A proline in an exposed loop marks the site we are looking at, on a bacterial multi-ubiquitin domain-containing protein. Our 93-residue minibinder starts with aromatic side chains gathered around that proline, and with its strands against the target's strands.

Here is the target: MNDHKITILINQTPYHFEQDTLSPQNFRDAVHAPGEYEVWQILKSPDPEGQLPKDDLQVTSEVLIKSGQHYRVVPPGTFGGTDGV

And here is the starting binder: SEEYLKLYKRKLKENIKAAKILRKYLRKKFGKKASKVKVELDIEDGDPDNMGLLIRIGNYTFYLDVYDADEIVDDFEDQLEEYGITIEDLIAQ

Structure prediction before any mutation:
Amino acid sequence: MNDHKITILINQTPYHFEQDTLSPQNFRDAVHAPGEYEVWQILKSPDPEGQLPKDDLQVTSEVLIKSGQHYRVVPPGTFGGTDGV
Amino acid sequence: SEEYLKLYKRKLKENIKAAKILRKYLRKKFGKKASKVKVELDIEDGDPDNMGLLIRIGNYTFYLDVYDADEIVDDFEDQLEEYGITIEDLIAQ
Repeated sequence: MNDHKITILINQTPYHFEQDTLSPQNFRDAVHAPGEYEVWQILKSPDPEGQLPKDDLQVTSEVLIKSGQHYRVVPPGTFGGTDGV
Repeated sequence: SEEYLKLYKRKLKENIKAAKILRKYLRKKFGKKASKVKVELDIEDGDPDNMGLLIRIGNYTFYLDVYDADEIVDDFEDQLEEYGITIEDLIAQ
């Protein structure tokens, strides 16, 4: 029986989960976001406020979460393009 | 139960100790910029499974589970290494 909760940062706020795999919908539900919102894992930096991630991965299927990981749940079209600003 | 409460209190004590150790380490490293470092307890009353350290340094946020307070500096530096950043990068921001 796995009673250990895992804490991740979603949009820079800690969230606790009893499960170690999350679907994209689980992320959206946690932050009360609509179904069209995209879920991204932030891999290259600890997600500083106001900075768009460059080489992060969109979460499109279930993922194994680990405490201290950073995710963003954002409206469609926010991430995923070239960083040519 | 009394066993659950004892576990909660033990974990709380460990998390408080870890916060003090990490806060001291980071404030020493940051020197005059130490006011940019905040190490907070993330706790839910009576719940031993929902504890950790929420660390805010400027615009950056980190989260650490506490397994052993005496290892907390190493655990923090391991997380920085996973992101490919150094404590000096955080100070310079």

All structures and outcomes here are computed predictions, so real binding may differ. Each trial edits the best binder so far, which we call the parent sequence, and is compared with it.

We begin with D49M/N50T/Y83F. Binder Asp49 touches target Lys5, Asn50 touches Lys5 and His16, and Tyr83 lies against Leu43, Ser45, His70 and our proline, Pro46, while hydrogen bonding to the Gly68 backbone. The result is expected to be a stronger binder and becomes the parent sequence. Met49 touches target Asp3 and bonds backbone to backbone with Lys5, while Thr50 keeps the old partners. Phe83 trades the Gly68 bond for a backbone bond with target Ser45. Backbone pairing may explain the gain, though no single edit can be credited.

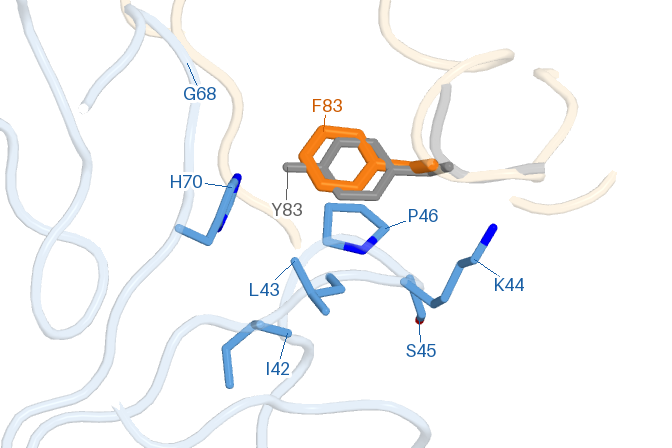
Y83F beside target Leu43, Ser45, Pro46 and His70, with the old side chain gray, the new one orange and target residues blue. These views use one predicted model apiece and draw its polar contacts as dashes; some don't hold up in repeat predictions, and the text doesn't count them.

Next is D42K/M49P. Binder Asp42, in the first strand, hydrogen bonds to target His16, and Met49, in a loop, pairs with the Lys5 backbone. We expect a much weaker binder, and no reliable placement on the target emerges. Proline has no amide hydrogen and restricts the backbone, so it may spoil that pairing, but this trial cannot separate the edits.

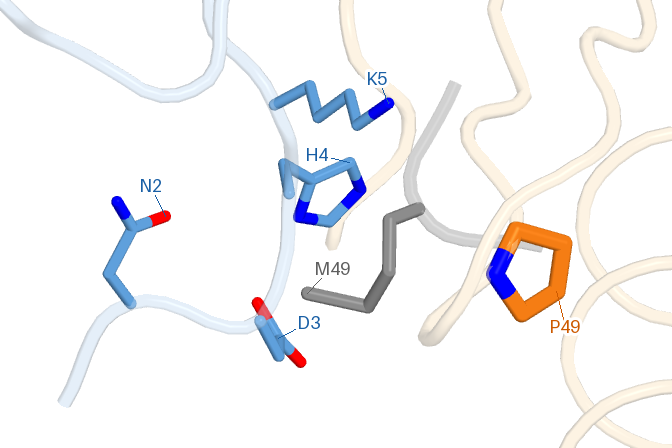
M49P, overlaid on the earlier design's pose, near target Asn2, Asp3, His4 and Lys5.

In N59K/Y63W, binder Asn59 only grazes the target around Glu49, while Tyr63, in the third strand, rests on target Thr7 and Leu9 and hydrogen bonds to Thr7. This pair is expected to give a much stronger binder, and we carry both edits forward. Lys59 forms a salt bridge with target Glu49, and Trp63 covers Thr7, Leu9 and Ser67. Matching charge and a broader ring plausibly outweigh the polar contacts lost, including binder Glu82's bridge to target Lys66.

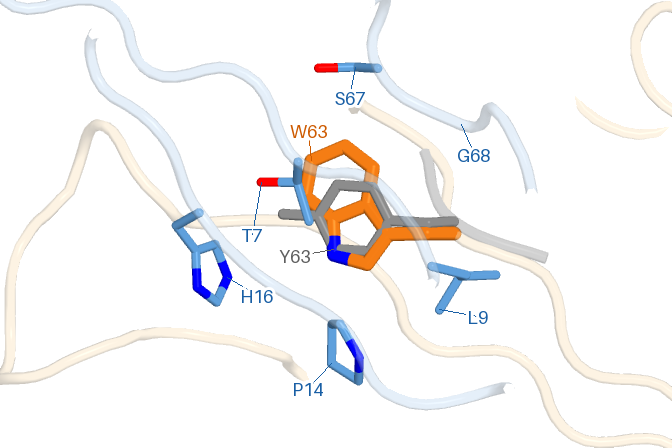
Y63W with target Thr7, Leu9, Pro14, His16 and Ser67.

Now take L54R/K59R/Y60H. Binder Leu54 sits on target Pro14, Lys59 pairs with Glu49, and Tyr60 lies against the target's Pro46 and Asp47. The variant is expected to be a weaker binder. Arg54 still reaches Pro14, but Arg59 and His60 only skim the target loop. Losing both the salt bridge and the ring packing is a likely cause.

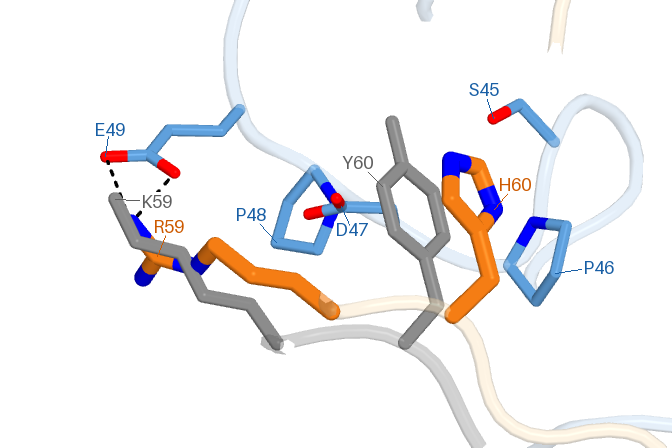
K59R and Y60H along the target loop from Ser45 to Glu49.

Y4F/Y60W changes binder Tyr4, in the first helix and without a lasting target contact, and Tyr60, on target Pro46 and Asp47. Here the expectation is a weaker binder. Phe4 remains unengaged, while Trp60 spreads across target Ser45 through Pro48. The contacts do not explain the loss, so a wider footprint is no guarantee of improvement.

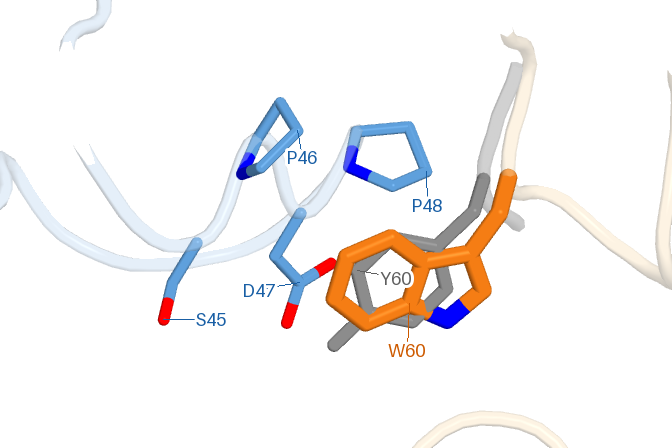
Y60W with target Ser45, Pro46, Asp47 and Pro48.

Consider D42E/T50N/F83Y. Binder Asp42 meets target Pro14 and His16, Thr50 meets Lys5 and His16, and Phe83, in the second helix, meets Leu43, Ser45, Pro46 and His70. This design is expected to be a much weaker binder. Glu42 disengages, Asn50 keeps only His16, and binder Lys59 loses its salt bridge. Tyr83 regains the bond to target Gly68, which apparently cannot make up for those losses.

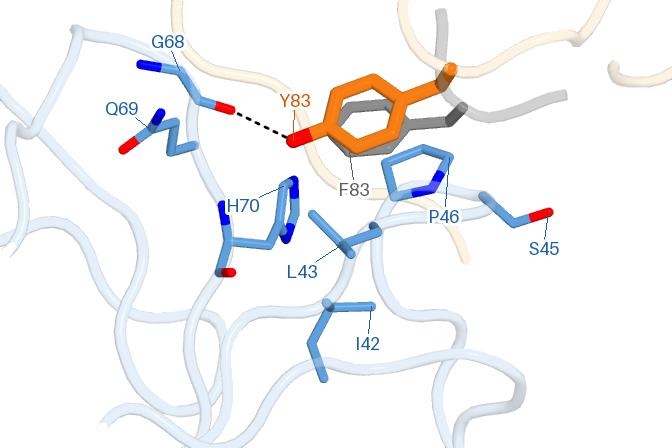
F83Y among target Leu43, Ser45, Pro46, Gly68 and His70.

With Y4G/E44Y/F83L, we edit the binder's unengaged Tyr4, its loop residue Glu44 on target His16, and Phe83 beside the proline. A weaker binder is expected. Tyr44 keeps His16, but Leu83 no longer reaches target Leu43, and binder Thr61 loses its backbone bond to target His70. Leucine may fill this patch less well, and glycine may also destabilize the first helix.

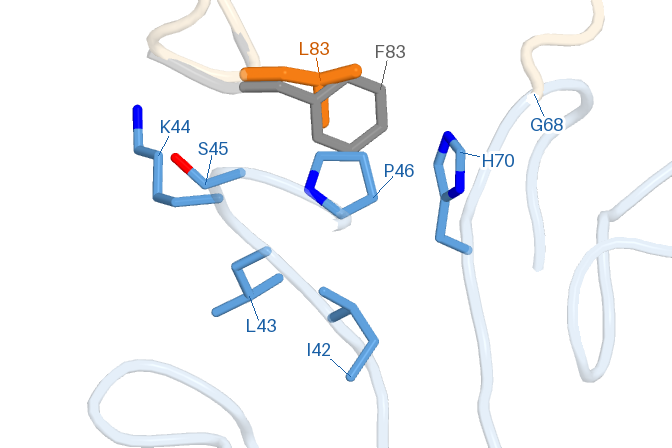
F83L with target Leu43, Ser45, Pro46 and His70.

K6R edits a lysine in the binder's first helix that has no steady partner on the target. It is expected to be neither a stronger nor a weaker binder, so the parent sequence stays. Arg6 finds no partner either, as fits a conservative swap outside the interface.

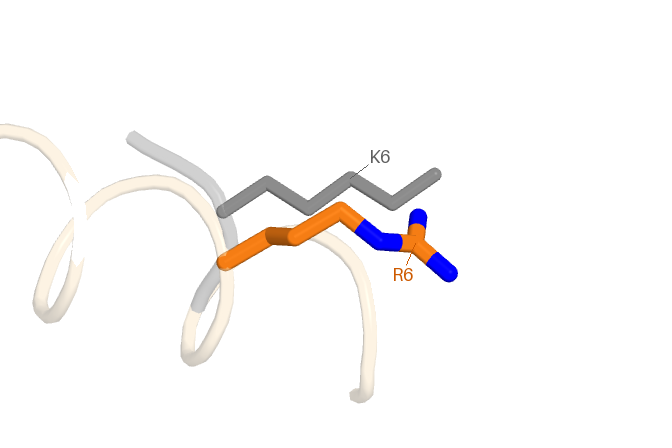
K6R, with no target residue near enough to draw.

Q79E changes binder Gln79, in the second helix, which just brushes target Gly68. The variant is expected to be a much weaker binder. Glu79 brushes the same residue, so the contacts offer no explanation. One possibility is the cost of shielding a new charge from water without giving it a partner.

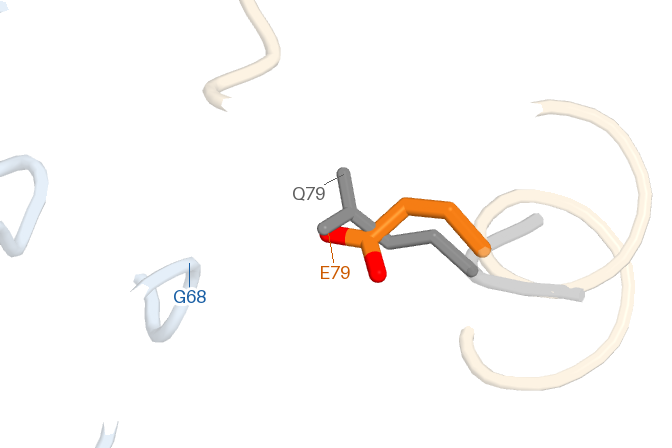
Q79E near target Gly68.

E44D shortens the binder's acidic side chain that rests on target His16. We expect a binder of similar strength, and the edit is not kept. Asp44 retains His16 and gains a salt bridge to target Lys5, but the binder's Asp47 loses its own bridge to that lysine. One acid seems simply to stand in for another.

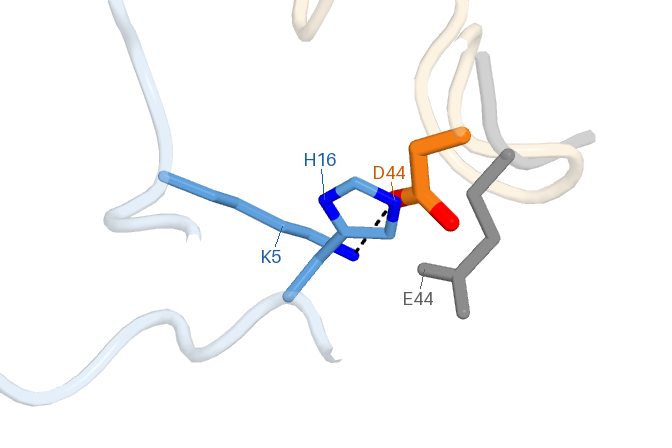
E44D with target Lys5 and His16.

Turn to T61L/F62Y/F83S. Binder Thr61 touches target Leu9 and makes a backbone bond with His70, Phe62 grazes Leu9, Pro46 and His70, and Phe83 covers Leu43, Pro46 and His70. Together the edits are expected to make a much weaker binder. Leu61 adds target Gln12 and Tyr62 settles on Pro46, but Ser83 touches only Ser45, and binder Trp63 leaves target Leu9. Stripping the large ring from position 83 is a plausible cause, though it is not isolated.

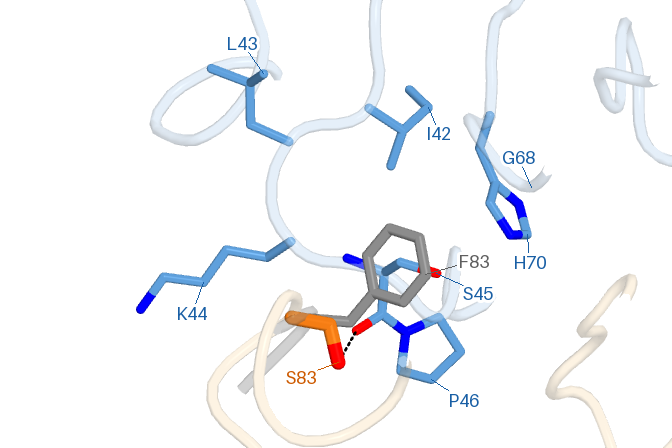
F83S facing target Leu43, Ser45, Pro46 and His70.

E82Q removes the charge from binder Glu82, which makes a backbone hydrogen bond with target Lys44. Expected binding is about unchanged, and we keep the parent sequence. Gln82 makes the same bond, which presumably has no need of the charge.

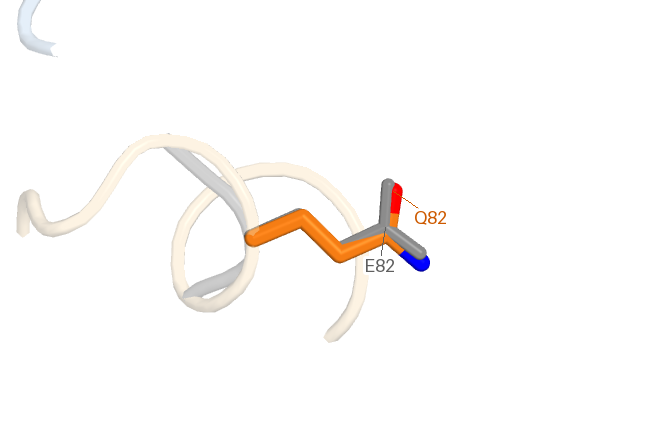
E82Q, with no target residue within drawing distance.

In F62I/D65H, both binder residues touch the target only lightly, Phe62 at Leu9, Pro46 and His70, and Asp65 at Ser67. This one is expected to be a much weaker binder, with no trustworthy bound arrangement. The old contacts say little about why. Phe62 may support the binder's own fold, or the loop may depend on Asp65.

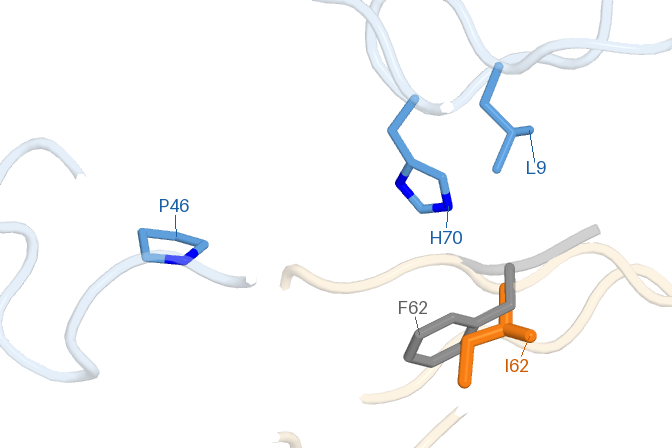
F62I near target Leu9, Pro46 and His70.

E44V/D47M/D65G replaces acids in the binder's loops: Glu44 on target His16, Asp47 bridging to target Lys5, and Asp65 at the fringe of Ser67. We expect a much weaker binder, and its position on the target is uncertain. Removing the salt bridge and changing the loops' preferred shapes could both contribute.

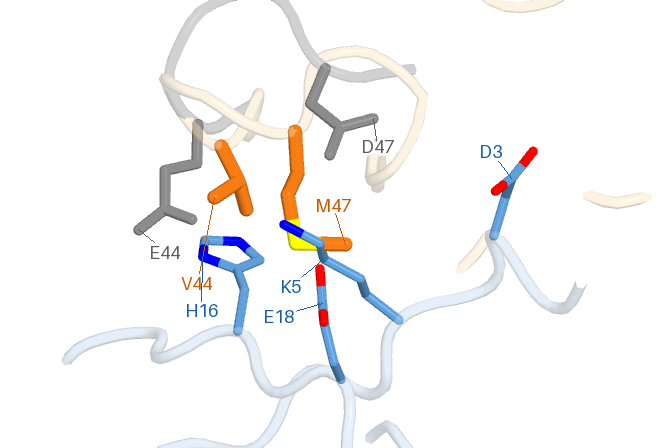
D47M and E44V, overlaid on the earlier design's pose, with target Asp3, Lys5, His16 and Glu18.

T50V swaps a hydroxyl for a methyl where binder Thr50 lies against target Lys5 and His16. It is expected to be a weaker binder. Val50 has the same partners, leaving the loss unexplained by contacts, although a small polar group may suit these polar neighbours better.

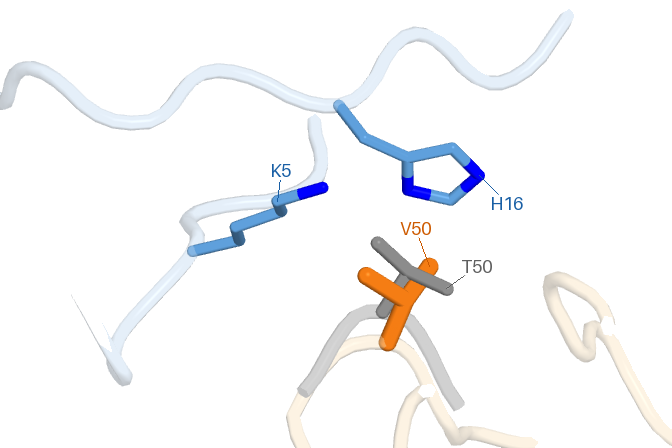
T50V beside target Lys5 and His16.

F62I/F83I replaces binder Phe62, at the edge of the interface, and Phe83, on target Leu43, Pro46 and His70. A much weaker binder is expected, and no dependable complex is predicted. Isoleucine is hydrophobic too, so the size or flatness of at least one ring probably matters.

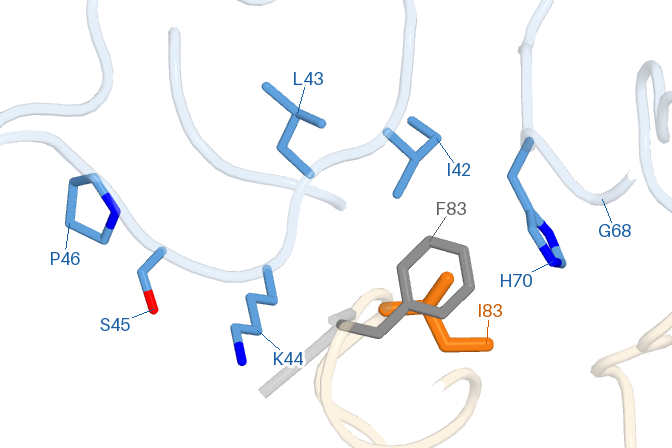
F83I with target Leu43, Ser45, Pro46 and His70.

F62L/F83L puts leucine in place of the same binder rings near target Pro46 and His70. This is also expected to be a much weaker binder, again without a settled placement. Leu83 stayed on the target earlier, when Phe62 was present, which hints at a structural role for Phe62, though the accompanying edits differed.

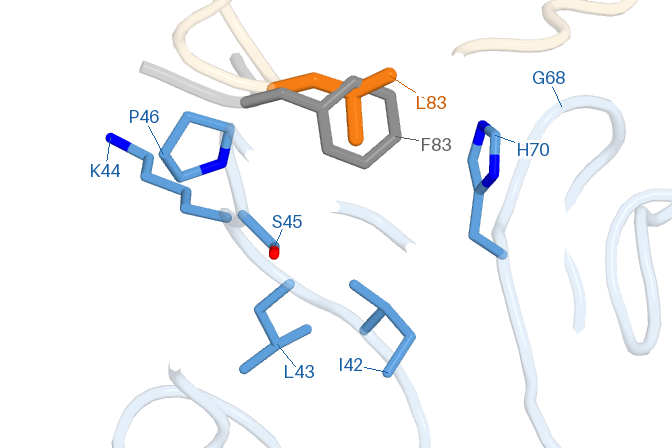
F83L amid target Ile42, Leu43, Pro46 and His70.

Now comes D42K alone, where binder Asp42 touches target Pro14 and hydrogen bonds to His16. It is expected to be a stronger binder and becomes the parent sequence. Lys42 has no lasting target contact, but the binder's first helix engages target Asp3: Leu7 packs against it, Arg10 forms a salt bridge, and Lys11 bonds to its backbone. The benefit seems indirect, perhaps a shift in how the binder sits. It also points to M49P as the likely problem in the earlier pair, although the parent sequence was different then.

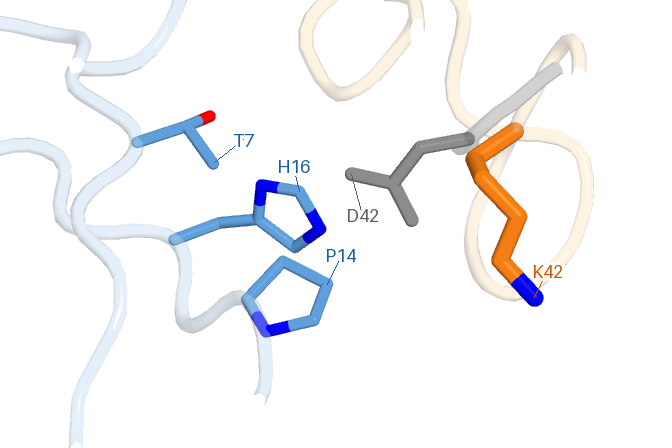
D42K with target Thr7, Pro14 and His16.

T61I edits binder Thr61, which rests on target Leu9 and makes a backbone bond with His70. We expect a comparable binder, and the parent sequence stands. Ile61 keeps both contacts and adds target Gln12, while contacts elsewhere come and go. The backbone bond may matter more here than the choice between these branched side chains.

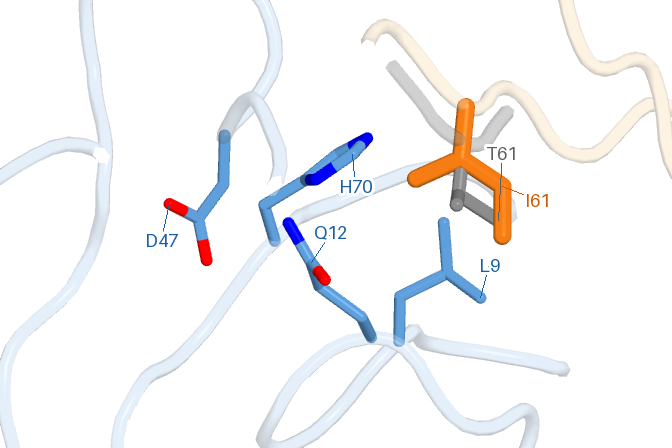
T61I with target Leu9, Gln12, Asp47 and His70.

The best design overall carries D42K/D49M/N50T/N59K/Y63W/Y83F. It is expected to be a much stronger binder than the start, and its interface is predicted with confidence.

Here is its sequence: SEEYLKLYKRKLKENIKAAKILRKYLRKKFGKKASKVKVELKIEDGDPMTMGLLIRIGKYTFWLDVYDADEIVDDFEDQLEEFGITIEDLIAQ

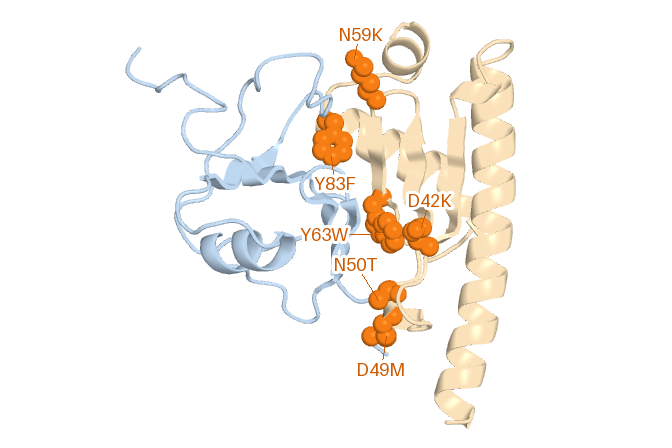
The final complex, with the target pale blue, the binder pale orange and side chains that differ from the start as orange spheres.

So what does this target want? Around its Pro46, the predictions favor aromatic rings: binder Phe83 and Tyr60, probably supported by Phe62. Across target Thr7, Leu9, Pro14 and His16 they favor the broad ring of Trp63, and opposite target Glu49 a lysine at 59, though those edits arrived together. Backbone bonds from binder positions 49, 61 and 83 fasten the design to target Lys5, His70 and Ser45.

Near the target's amino terminus, the predictions favor methionine at binder position 49, threonine at 50, and an acid within reach of target Lys5. They also prefer lysine at 42, with the first helix meeting target Asp3. They disfavor glutamate at 79 and valine at 50, along with combinations that put proline at 49, strip the loop acids, or replace the rings at 60, 62 and 83.